User: Here is the target, the molecular chaperone TorD from Sutterella sp. AM11-39: MKQAYMDVVMKDRDAWNFHERAAKGADMIADWLADGAGEDKEETAAADFARAFLGAGVVNQVAAYPFESVYTSPTRLVMQDAYEAVRQLYHKYGFVKSEDCDLHEDHIALEIQFLAHLSGRAAKLFEEGKEAEACDVLRLQKTFIETHIENWVSRFCDDIRACPVSPFYKGWSYILEGFVFTLKGAIEDMLQECPS
And here is the starting nanobody: QVQLQESGGGLVQAGGSLRLSCAASGRDLSNYEMGWYRQAPGKERELVATIIGNLFGFYADSVRGRFTIARDNAKNTVYLQMNSLNPEDTAVYYCNAQDLPFLPGPGEDYWGQGTQVTVSS

Structure prediction before any mutation:
């Protein structure tokens, strides 16, 4: 369990008010962390992670396997067409997994990190006055959201919320939905200033 | 408060290798995107390689396959292994750390003072 996720909401609660869904998720996490009955919150979050995302000890049929190909293939298996599409896209744009990375390319963590990088890169390019390049990055971001995020993220988040786990990851599922919506909207607004 | 200190630059023959280091102090930057930009004389600064976490690196086309970025969060340090260097790699290399907010737009952005890499033909 990454300790940063346990503390990040409490550091600046108002930063999460960028979307009503994100604010809802942040409130769920903050309320759960403040509950005195949860003194073993780190252990609970680690067990919930395994239950929700790895399928460990699942007594019902719901687990939220965090891979695009699970949600977009008829067999609901990893390493299907979406995996290959994303892997080829990363290669095309210079993205390479480190040797220590065991995650498949269509894992939500890698897809979100790709978007985060593109946001930072577009921002730097705008600051440097390289508007044409920045706009190309924004177009790539928008296309990736539309073709590799929006096609499955709501179903993934619904599955997290259906898991028999504490509110911690359920809150993060709302934050993820708010983030995707807000990021796409901001990209679309900025693209209106870009040449076609 | 945040300071980025590059080291490992120098003069090297074409075909050689160098390893750059960037040590961060003043804050834990494990959640920042960190990496390297370079600027040759008379040219604009360009992105070379960056890494988010320890899992996923980005490389400019001109260095892909020759350069490898790596990160040691315990030491708050990022490394750039540069192999098969050629004279076109000659530049001042700048370490960068960027706080990436959830929304597009400027985040906090930190730069080192740069280290010279010179590749002789």
């Amino acid at each position: 369990m990454k300790q940063a996720y346990m503390d990040v909401v409490m550091k600046d609660r108002d930063a999460w008010n960028f979307h009503e869904r994100a604010a809802k998720g942040a409130d769920m996490i903050a309320d759960w962390l403040a509950d005195g009955a949860g003194e073993d919150k780190e252990e609970t979050a680690a067990a919930d992670f395994a239950r929700a995302f790895l399928g460990a000890g699942v007594v019902n049929q719901v687990a939220a396997y965090p891979f695009e190909s699970v949600y977009t293939s008829p067999t609901r298996l990893v390493m299907q067409d979406a995996y290959e599409a994303v892997r080829q896209l990363y290669h095309k744009y210079g993205f390479v997994k480190s040797e220590d990375c065991d995650l498949h390319e269509d894992h939500i963590a890698l897809e979100i990190q790709f978007l985060a990088h593109l946001s930072g890169r577009a921002a730097k390019l705008f600051e440097e006055g390289k508007e044409a390049e920045a706009c190309d990055v924004l177009r790539l971001q928008k296309t990736f959201i539309e073709t590799h995020i929006e096609n499955w993220v709501s179903r993934f988040c619904d599955d997290i919320r259906a898991c028999p786990v504490s509110p911690f990851y359920k809150g993060w599922s709302y934050i993820l939905e708010g983030f995707v919506f807000t990021l796409k909207g901001a990209i679309e607004d900025m693209l209106q200033e870009c040449p076609s | 408060q945040v300071q980025l200190q590059e080291s490992g630059g120098g003069l090297v023959q074409a075909g050689g290798s160098l390893r750059l280091s960037c040590a961060a102090s003043g804050r834990d930057l494990s959640n920042y995107e960190m990496g390297w930009y370079r600027q040759a004389p008379g040219k604009e600064r360009e992105l070379v390689a960056t890494i988010i976490g320890n899992l996923f690196g980005f490389y400019a086309d001109s260095v892909r396959g020759r350069f490898t970025i790596a990160r040691d969060n315990a030491k708050n340090t990022v490394y750039l292994q540069m192999n098969s260097l050629n004279p076109e790699d000659t530049a001042v290399y700048y370490c960068n750390a960027q706080d990436l907010p959830f929304l597009p737009g400027p985040g906090e952005d930190y730069w080192g003072q740069g280290t010279q890499v010179t590749v002789s033909s």
Where do they meet?

Advisor: The nanobody's CDR2 loop lies along a short target strand, Phe95 to Lys97, and the helix carrying the target's Gln113, His117 and Lys124. CDR3 reaches from that helix to another around the target's Phe179 and Thr182. Numbering is sequential along each chain, rather than following an antibody scheme. All structures and binding effects here are computed predictions, with no experimental measurements behind them.

User: What happens on changing the binder's tyrosine 59 to arginine, in CDR2?

Advisor: The candidate comes out level in the prediction, so the starting design remains the current lead. Arginine gives up the ring's contact with the target's Val96 but keeps the backbone hydrogen bond to Gly94. That bond, which needs no particular side chain, may be this position's main contribution.

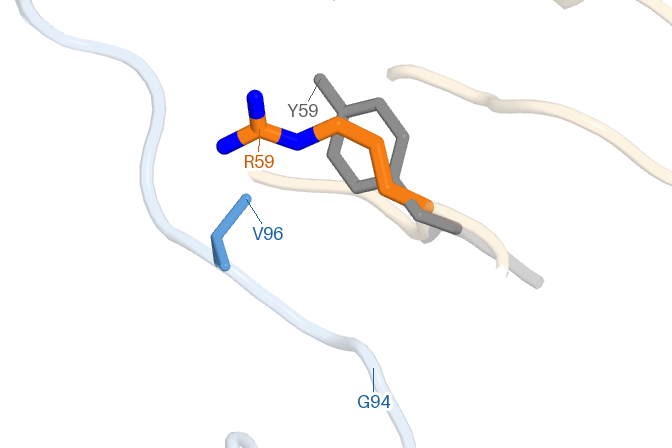
Tyrosine 59 to arginine beside the target's Gly94 and Val96, with the old side chain gray, the new one orange and target residues blue. Throughout, dashed lines are the polar contacts of just the one model drawn; the text goes by what most predictions agree on, which may be fewer bonds.

User: What about phenylalanine 56 to tryptophan in CDR2, with aspartate 109 to glycine in CDR3?

Advisor: This pair comes out behind in the prediction. Phe56 sits in a largely hydrophobic patch of the target; the bigger tryptophan keeps Phe95, Lys97, Leu110 and Phe114 but loses Tyr90 and Val96. Glycine removes the salt bridge to the target's Lys124. Either change could be responsible.

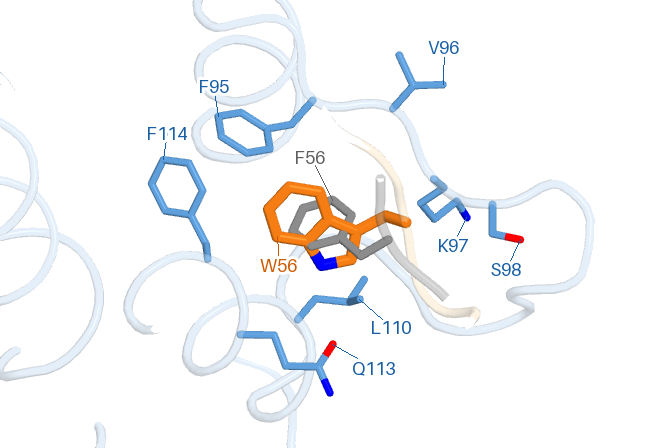
Phenylalanine 56 to tryptophan, near the target's Phe95, Leu110 and Phe114.

User: And phenylalanine 102 to glutamate, in CDR3?

Advisor: It falls behind in the prediction. The ring rests against the target's Trp16 and Phe179, whereas glutamate only grazes Ser119. A charged group is probably a poor substitute on this aromatic surface.

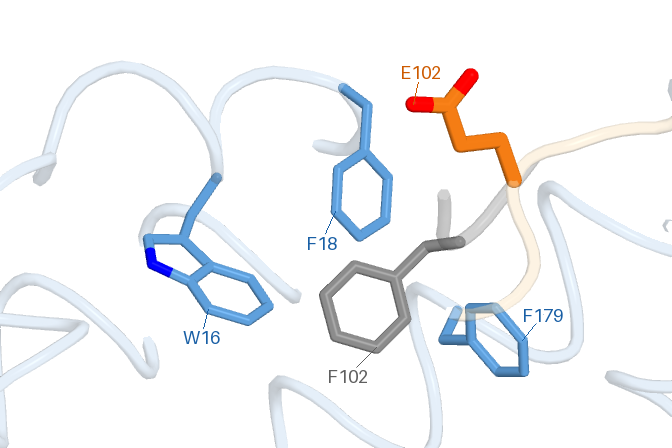
Phenylalanine 102 to glutamate, with the target's Trp16, Phe18 and Phe179.

User: How does leucine 103 to proline fare, next door?

Advisor: It comes out ahead in the prediction and becomes the current lead. Proline keeps leucine's contact with the target's Thr182 and adds Phe18, while the binder's Phe102 gains Thr182 and Leu183. Proline restricts the backbone, so it may hold CDR3 in a shape that seats its neighbor better.

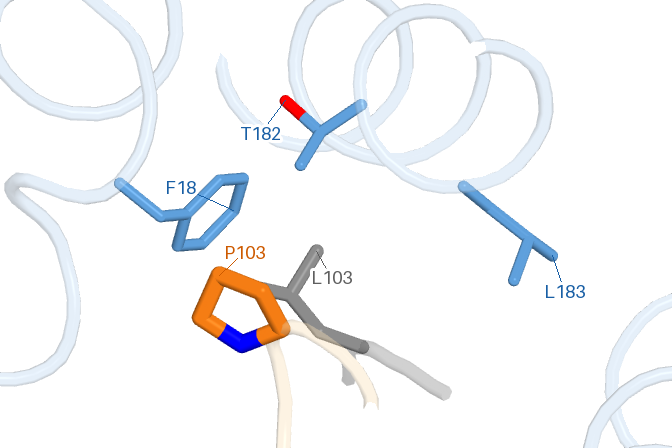
Leucine 103 to proline, beside the target's Phe18, Thr182 and Leu183.

User: With Pro103 in place, what does proline 104 to leucine do?

Advisor: The prediction puts it behind the current lead. Both residues touch the target's Ala186, but the binder's Phe102 now loses Thr182 and Leu183. This suggests that Pro104 helps shape the loop, a job that hydrophobicity alone cannot do.

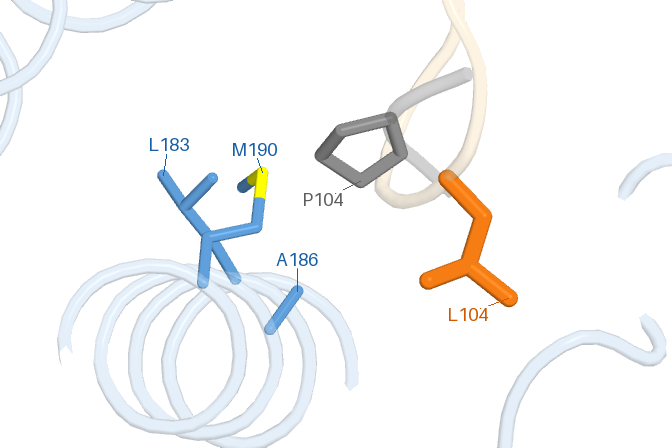
Proline 104 to leucine, near the target's Leu183, Ala186 and Met190.

User: Suppose we take proline 104 to glutamine and aspartate 109 to leucine.

Advisor: That candidate comes out far behind in the prediction. Glutamine leaves the target's Ala186 and hydrogen bonds to the backbone of Ala15, while leucine cannot form the salt bridge to Lys124. The binder's Gln98 also loses its bond to the target's Gly120, and Phe102 comes off Phe179. CDR3 seems disturbed, though the two effects cannot be separated.

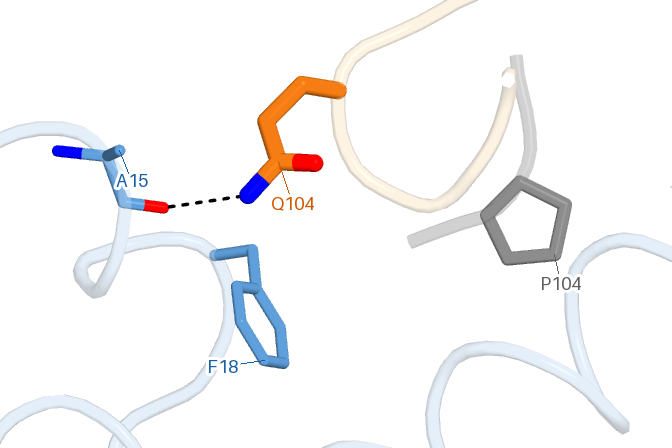
Proline 104 to glutamine near the target's Ala15 and Phe18, with the old binder laid onto the new pose.

User: What about phenylalanine 56 to aspartate, with aspartate 109 to tyrosine?

Advisor: It lands far behind in the prediction, and the nanobody cannot be placed reliably, so its new contacts are unknown. Burying a charge against the target's Phe95, Leu110 and Phe114 would be costly, but the acidic partner of Lys124 is removed too.

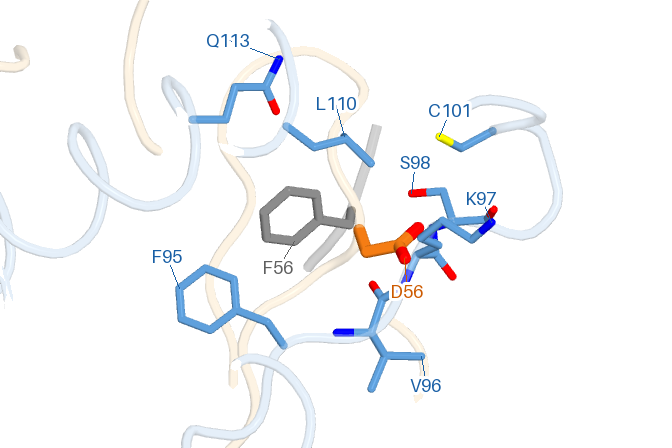
Phenylalanine 56 to aspartate near the target's Phe95 and Leu110, with the variant laid onto the earlier design's pose.

User: And glutamine 98 to glycine together with phenylalanine 102 to glycine?

Advisor: In the prediction, these CDR3 changes come out far behind. Gln98 lies against the target's Gly120 and Lys124 and bonds to the Gly120 backbone; glycine merely brushes Lys124. Position 102 loses its hold on Phe18, Phe179, Thr182 and Leu183. Lost contact and a floppier loop could both contribute.

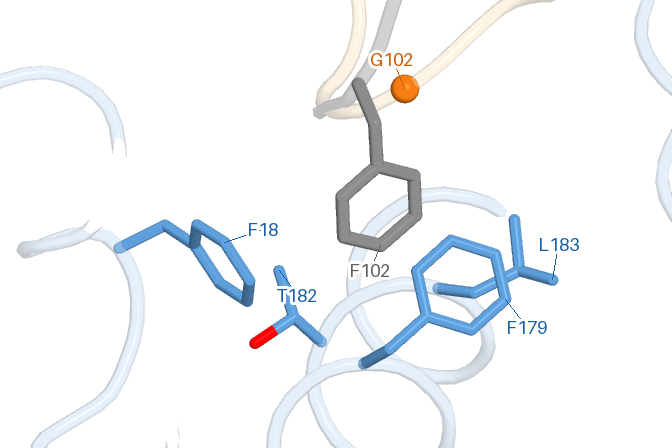
Phenylalanine 102 to glycine, with the target's Phe18, Phe179, Thr182 and Leu183.

User: What does phenylalanine 56 to leucine do?

Advisor: This candidate comes out ahead in the prediction and takes over as the current lead. Leucine keeps the target's Phe95 and Phe114, gives up Val96, Lys97 and Leu110, and reaches Tyr90 and His117. Its backbone now hydrogen bonds to Gln113 and His117, although the binder's Glu33 loses its own His117 bond. A smaller hydrophobic side chain may let CDR2 settle more closely against the helix.

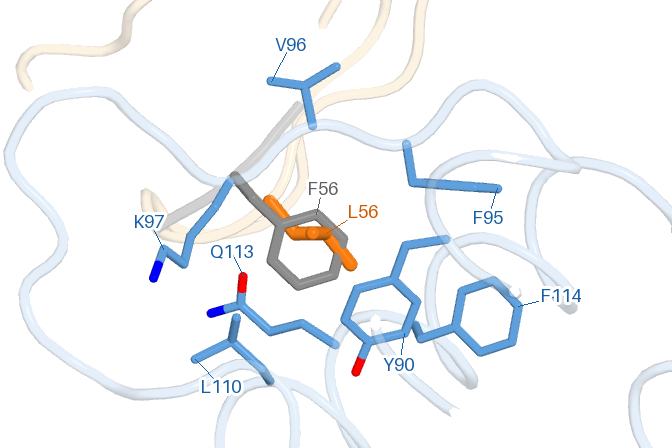
Phenylalanine 56 to leucine, among the target's Tyr90, Phe95, Gln113 and Phe114.

User: How about glycine 53 to serine and phenylalanine 58 to tryptophan, both in CDR2?

Advisor: Together they come out ahead in the prediction, and both carry forward into the current lead. Where glycine hardly reaches the target's Gln113, serine makes a hydrogen bond. Tryptophan keeps Gly94 and Phe95, loses Arg121, and bonds to the backbone of Tyr93 through a ring NH that phenylalanine lacks. The binder's Glu33 also regains its His117 bond. This candidate alone cannot show which change matters more.

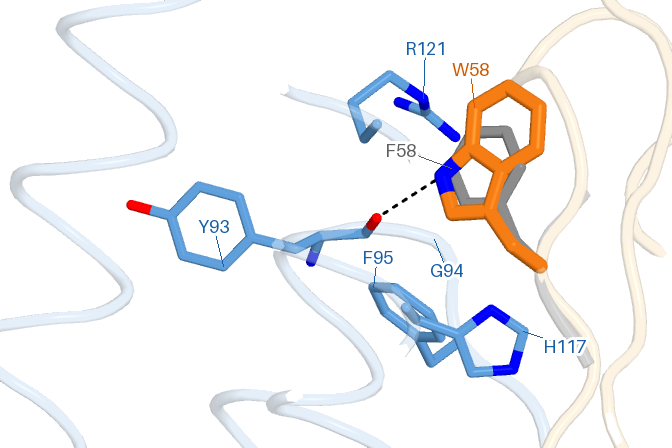
Phenylalanine 58 to tryptophan, beside the target's Tyr93, Gly94, Phe95 and Arg121.

User: What happens with isoleucine 52 to tyrosine, in the same loop?

Advisor: It comes out about even in the prediction and is not kept. Tyrosine covers the same target residues, Gln113, Ala116 and His117, and adds a hydrogen bond to the Ala116 backbone. However, the binder's Glu33 and Gln98 lose their bonds to His117 and Gly120, so gain and loss plausibly cancel.

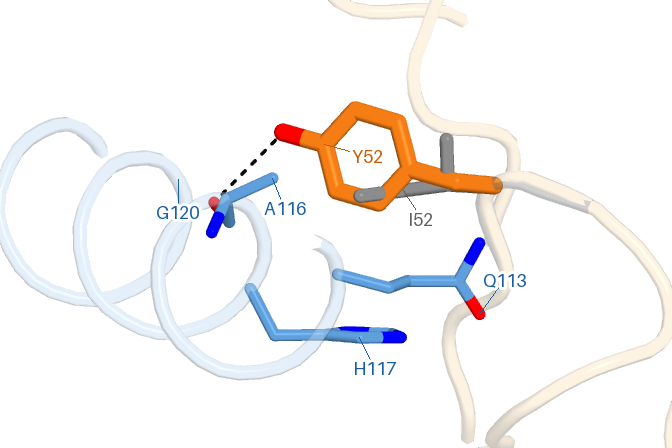
Isoleucine 52 to tyrosine, along the target's Gln113, Ala116, His117 and Gly120.

User: And threonine 50 to arginine, at the base of CDR2?

Advisor: The prediction places it far behind. Threonine only skims the target's His117 and Lys124, and arginine finds no firm partner, while the binder's Tyr37 and Ile52 lose Lys124 and Ala116. A long, positive side chain near Lys124 may disturb its neighbors, but the contacts do not fully explain so large a drop.

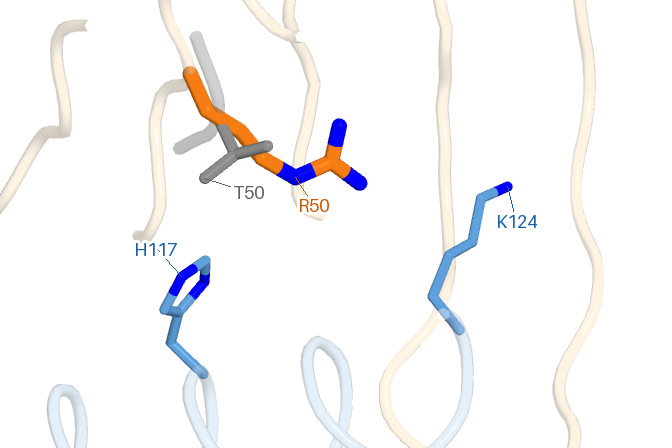
Threonine 50 to arginine, near the target's His117 and Lys124.

User: What about aspartate 28 to leucine in CDR1, with leucine 56 to arginine?

Advisor: This candidate comes out far behind in the prediction, with no dependable binding arrangement. Asp28 has no lasting contact with the target, whereas Leu56 nestles against Tyr90, Leu110 and Phe114. A charge in that patch is the likelier cause, though it is not tested alone.

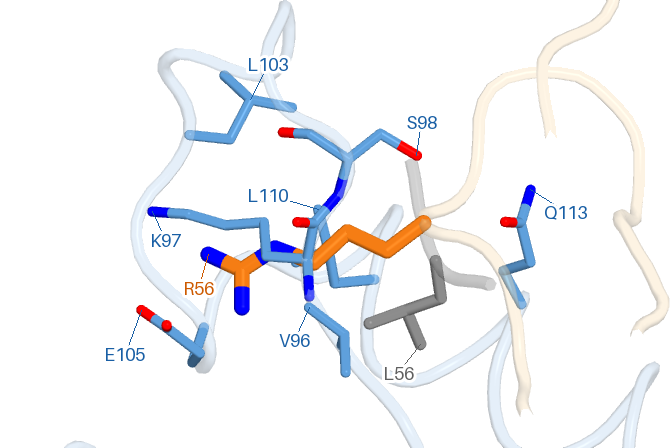
Leucine 56 to arginine near the target's Val96, Leu110 and Gln113, with the variant laid onto the earlier design's pose.

User: How do threonine 50 to methionine and tyrosine 59 to proline fare?

Advisor: They finish far behind in the prediction, and the nanobody shifts position. Methionine gains contact with the target's Phe95 and His117, but position 59 loses Val96 and the backbone bond to Gly94. The binder's Ser53 also loses its bond to Gln113. Proline has no backbone NH and could disrupt the strand pairing, though methionine's bulk may contribute.

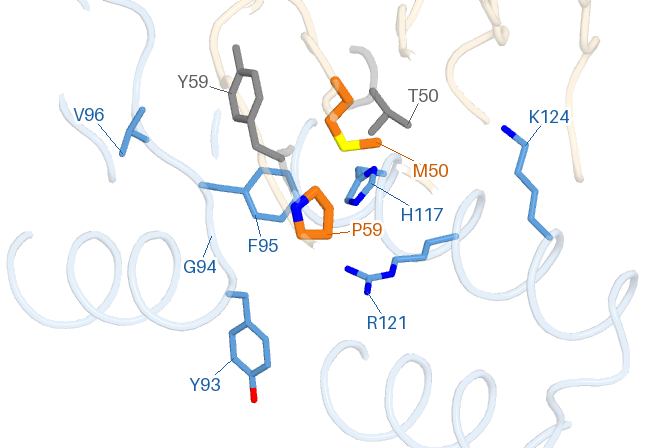
Threonine 50 to methionine and tyrosine 59 to proline, with the target's Gly94, Phe95, Val96 and His117.

User: What does phenylalanine 102 to isoleucine do?

Advisor: It comes out level in the prediction, leaving the current lead unchanged. Isoleucine keeps the target's Phe18 and Phe179 but not Thr182 or Leu183, and the binder's Asp28 gains a salt bridge to Lys11. Given the glutamate result, hydrophobic character seems to matter more here than an aromatic ring.

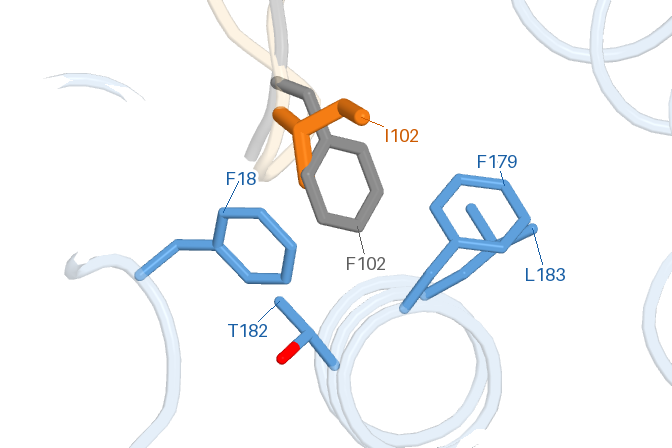
Phenylalanine 102 to isoleucine, beside the target's Phe18, Phe179, Thr182 and Leu183.

User: And leucine 56 to methionine with glycine 57 to aspartate?

Advisor: The pair comes out behind in the prediction. Methionine still fills the hydrophobic patch, but its backbone bonds to the target's Ser98 instead of Gln113 and His117. Aspartate preserves glycine's backbone bond to Val96, while the binder's Ile52 slips off Gln113 and Ala116. Either change might loosen the loop's fit against the helix.

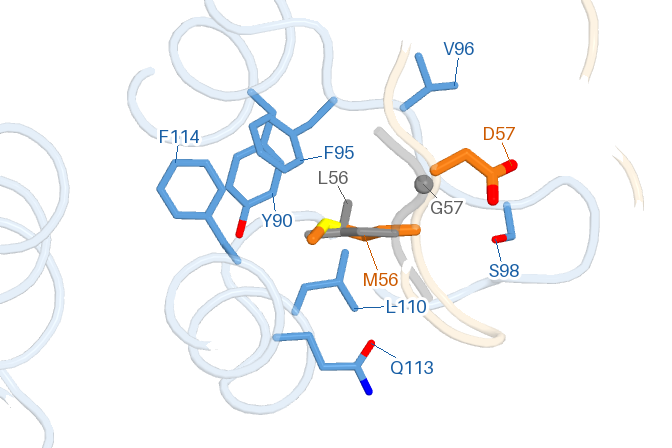
Leucine 56 to methionine and glycine 57 to aspartate, near the target's Phe95, Val96, Ser98 and Gln113.

User: What about tryptophan 58 to leucine?

Advisor: The prediction has it roughly tied with the current lead, so tryptophan stays. Leucine still covers the target's Gly94 and Phe95 but cannot bond to Tyr93. That bond therefore looks dispensable, which hints, without proving it, that Ser53 contributes to the earlier joint gain.

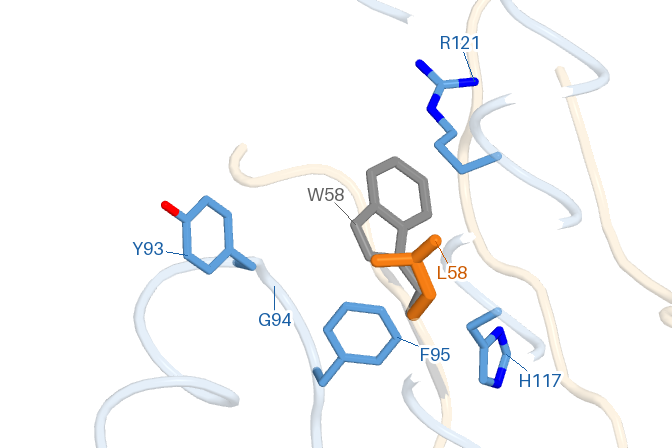
Tryptophan 58 to leucine, with the target's Tyr93, Gly94 and Phe95.

User: Which design is best overall?

Advisor: The one carrying Ser53, Leu56, Trp58 and Pro103 comes out far ahead of the start in the prediction, with a confidently modelled interface, though whether it really binds is unknown.
Its sequence is: QVQLQESGGGLVQAGGSLRLSCAASGRDLSNYEMGWYRQAPGKERELVATIISNLLGWYADSVRGRFTIARDNAKNTVYLQMNSLNPEDTAVYYCNAQDLPFPPGPGEDYWGQGTQVTVSS

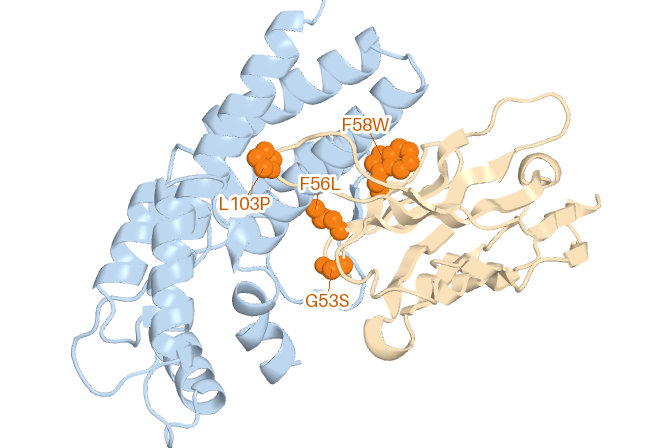
The final complex, with the target pale blue, the binder pale orange and side chains that differ from the start as orange spheres.

User: So what does this target want from a binder?

Advisor: The predictions favor a CDR2 that makes backbone bonds to the target's Gly94, Val96 and Ser98 while fitting closely against Gln113 and His117. Binder position 56 does best with a compact hydrophobic residue, leucine, facing Tyr90, Leu110 and Phe114. Ser53 offers a small hydrogen-bonding group to Gln113, and position 58 accepts tryptophan or leucine over Phe95. Position 52 tolerates tyrosine, and 59 tolerates arginine.

In CDR3, they favor phenylalanine or isoleucine at 102, against the target's Phe18 and Phe179, followed by prolines at 103 and 104. Gln98 and Asp109, near the target's Lys124, are sensible to keep, although neither is changed alone and the final model lacks the Asp109 salt bridge.

They disfavor glutamate at 102, arginine at 50 and replacing Pro104. On the weaker evidence of paired changes, they also argue against charge at 56, bulk at 50, proline at 59, and glycines at 98 and 102.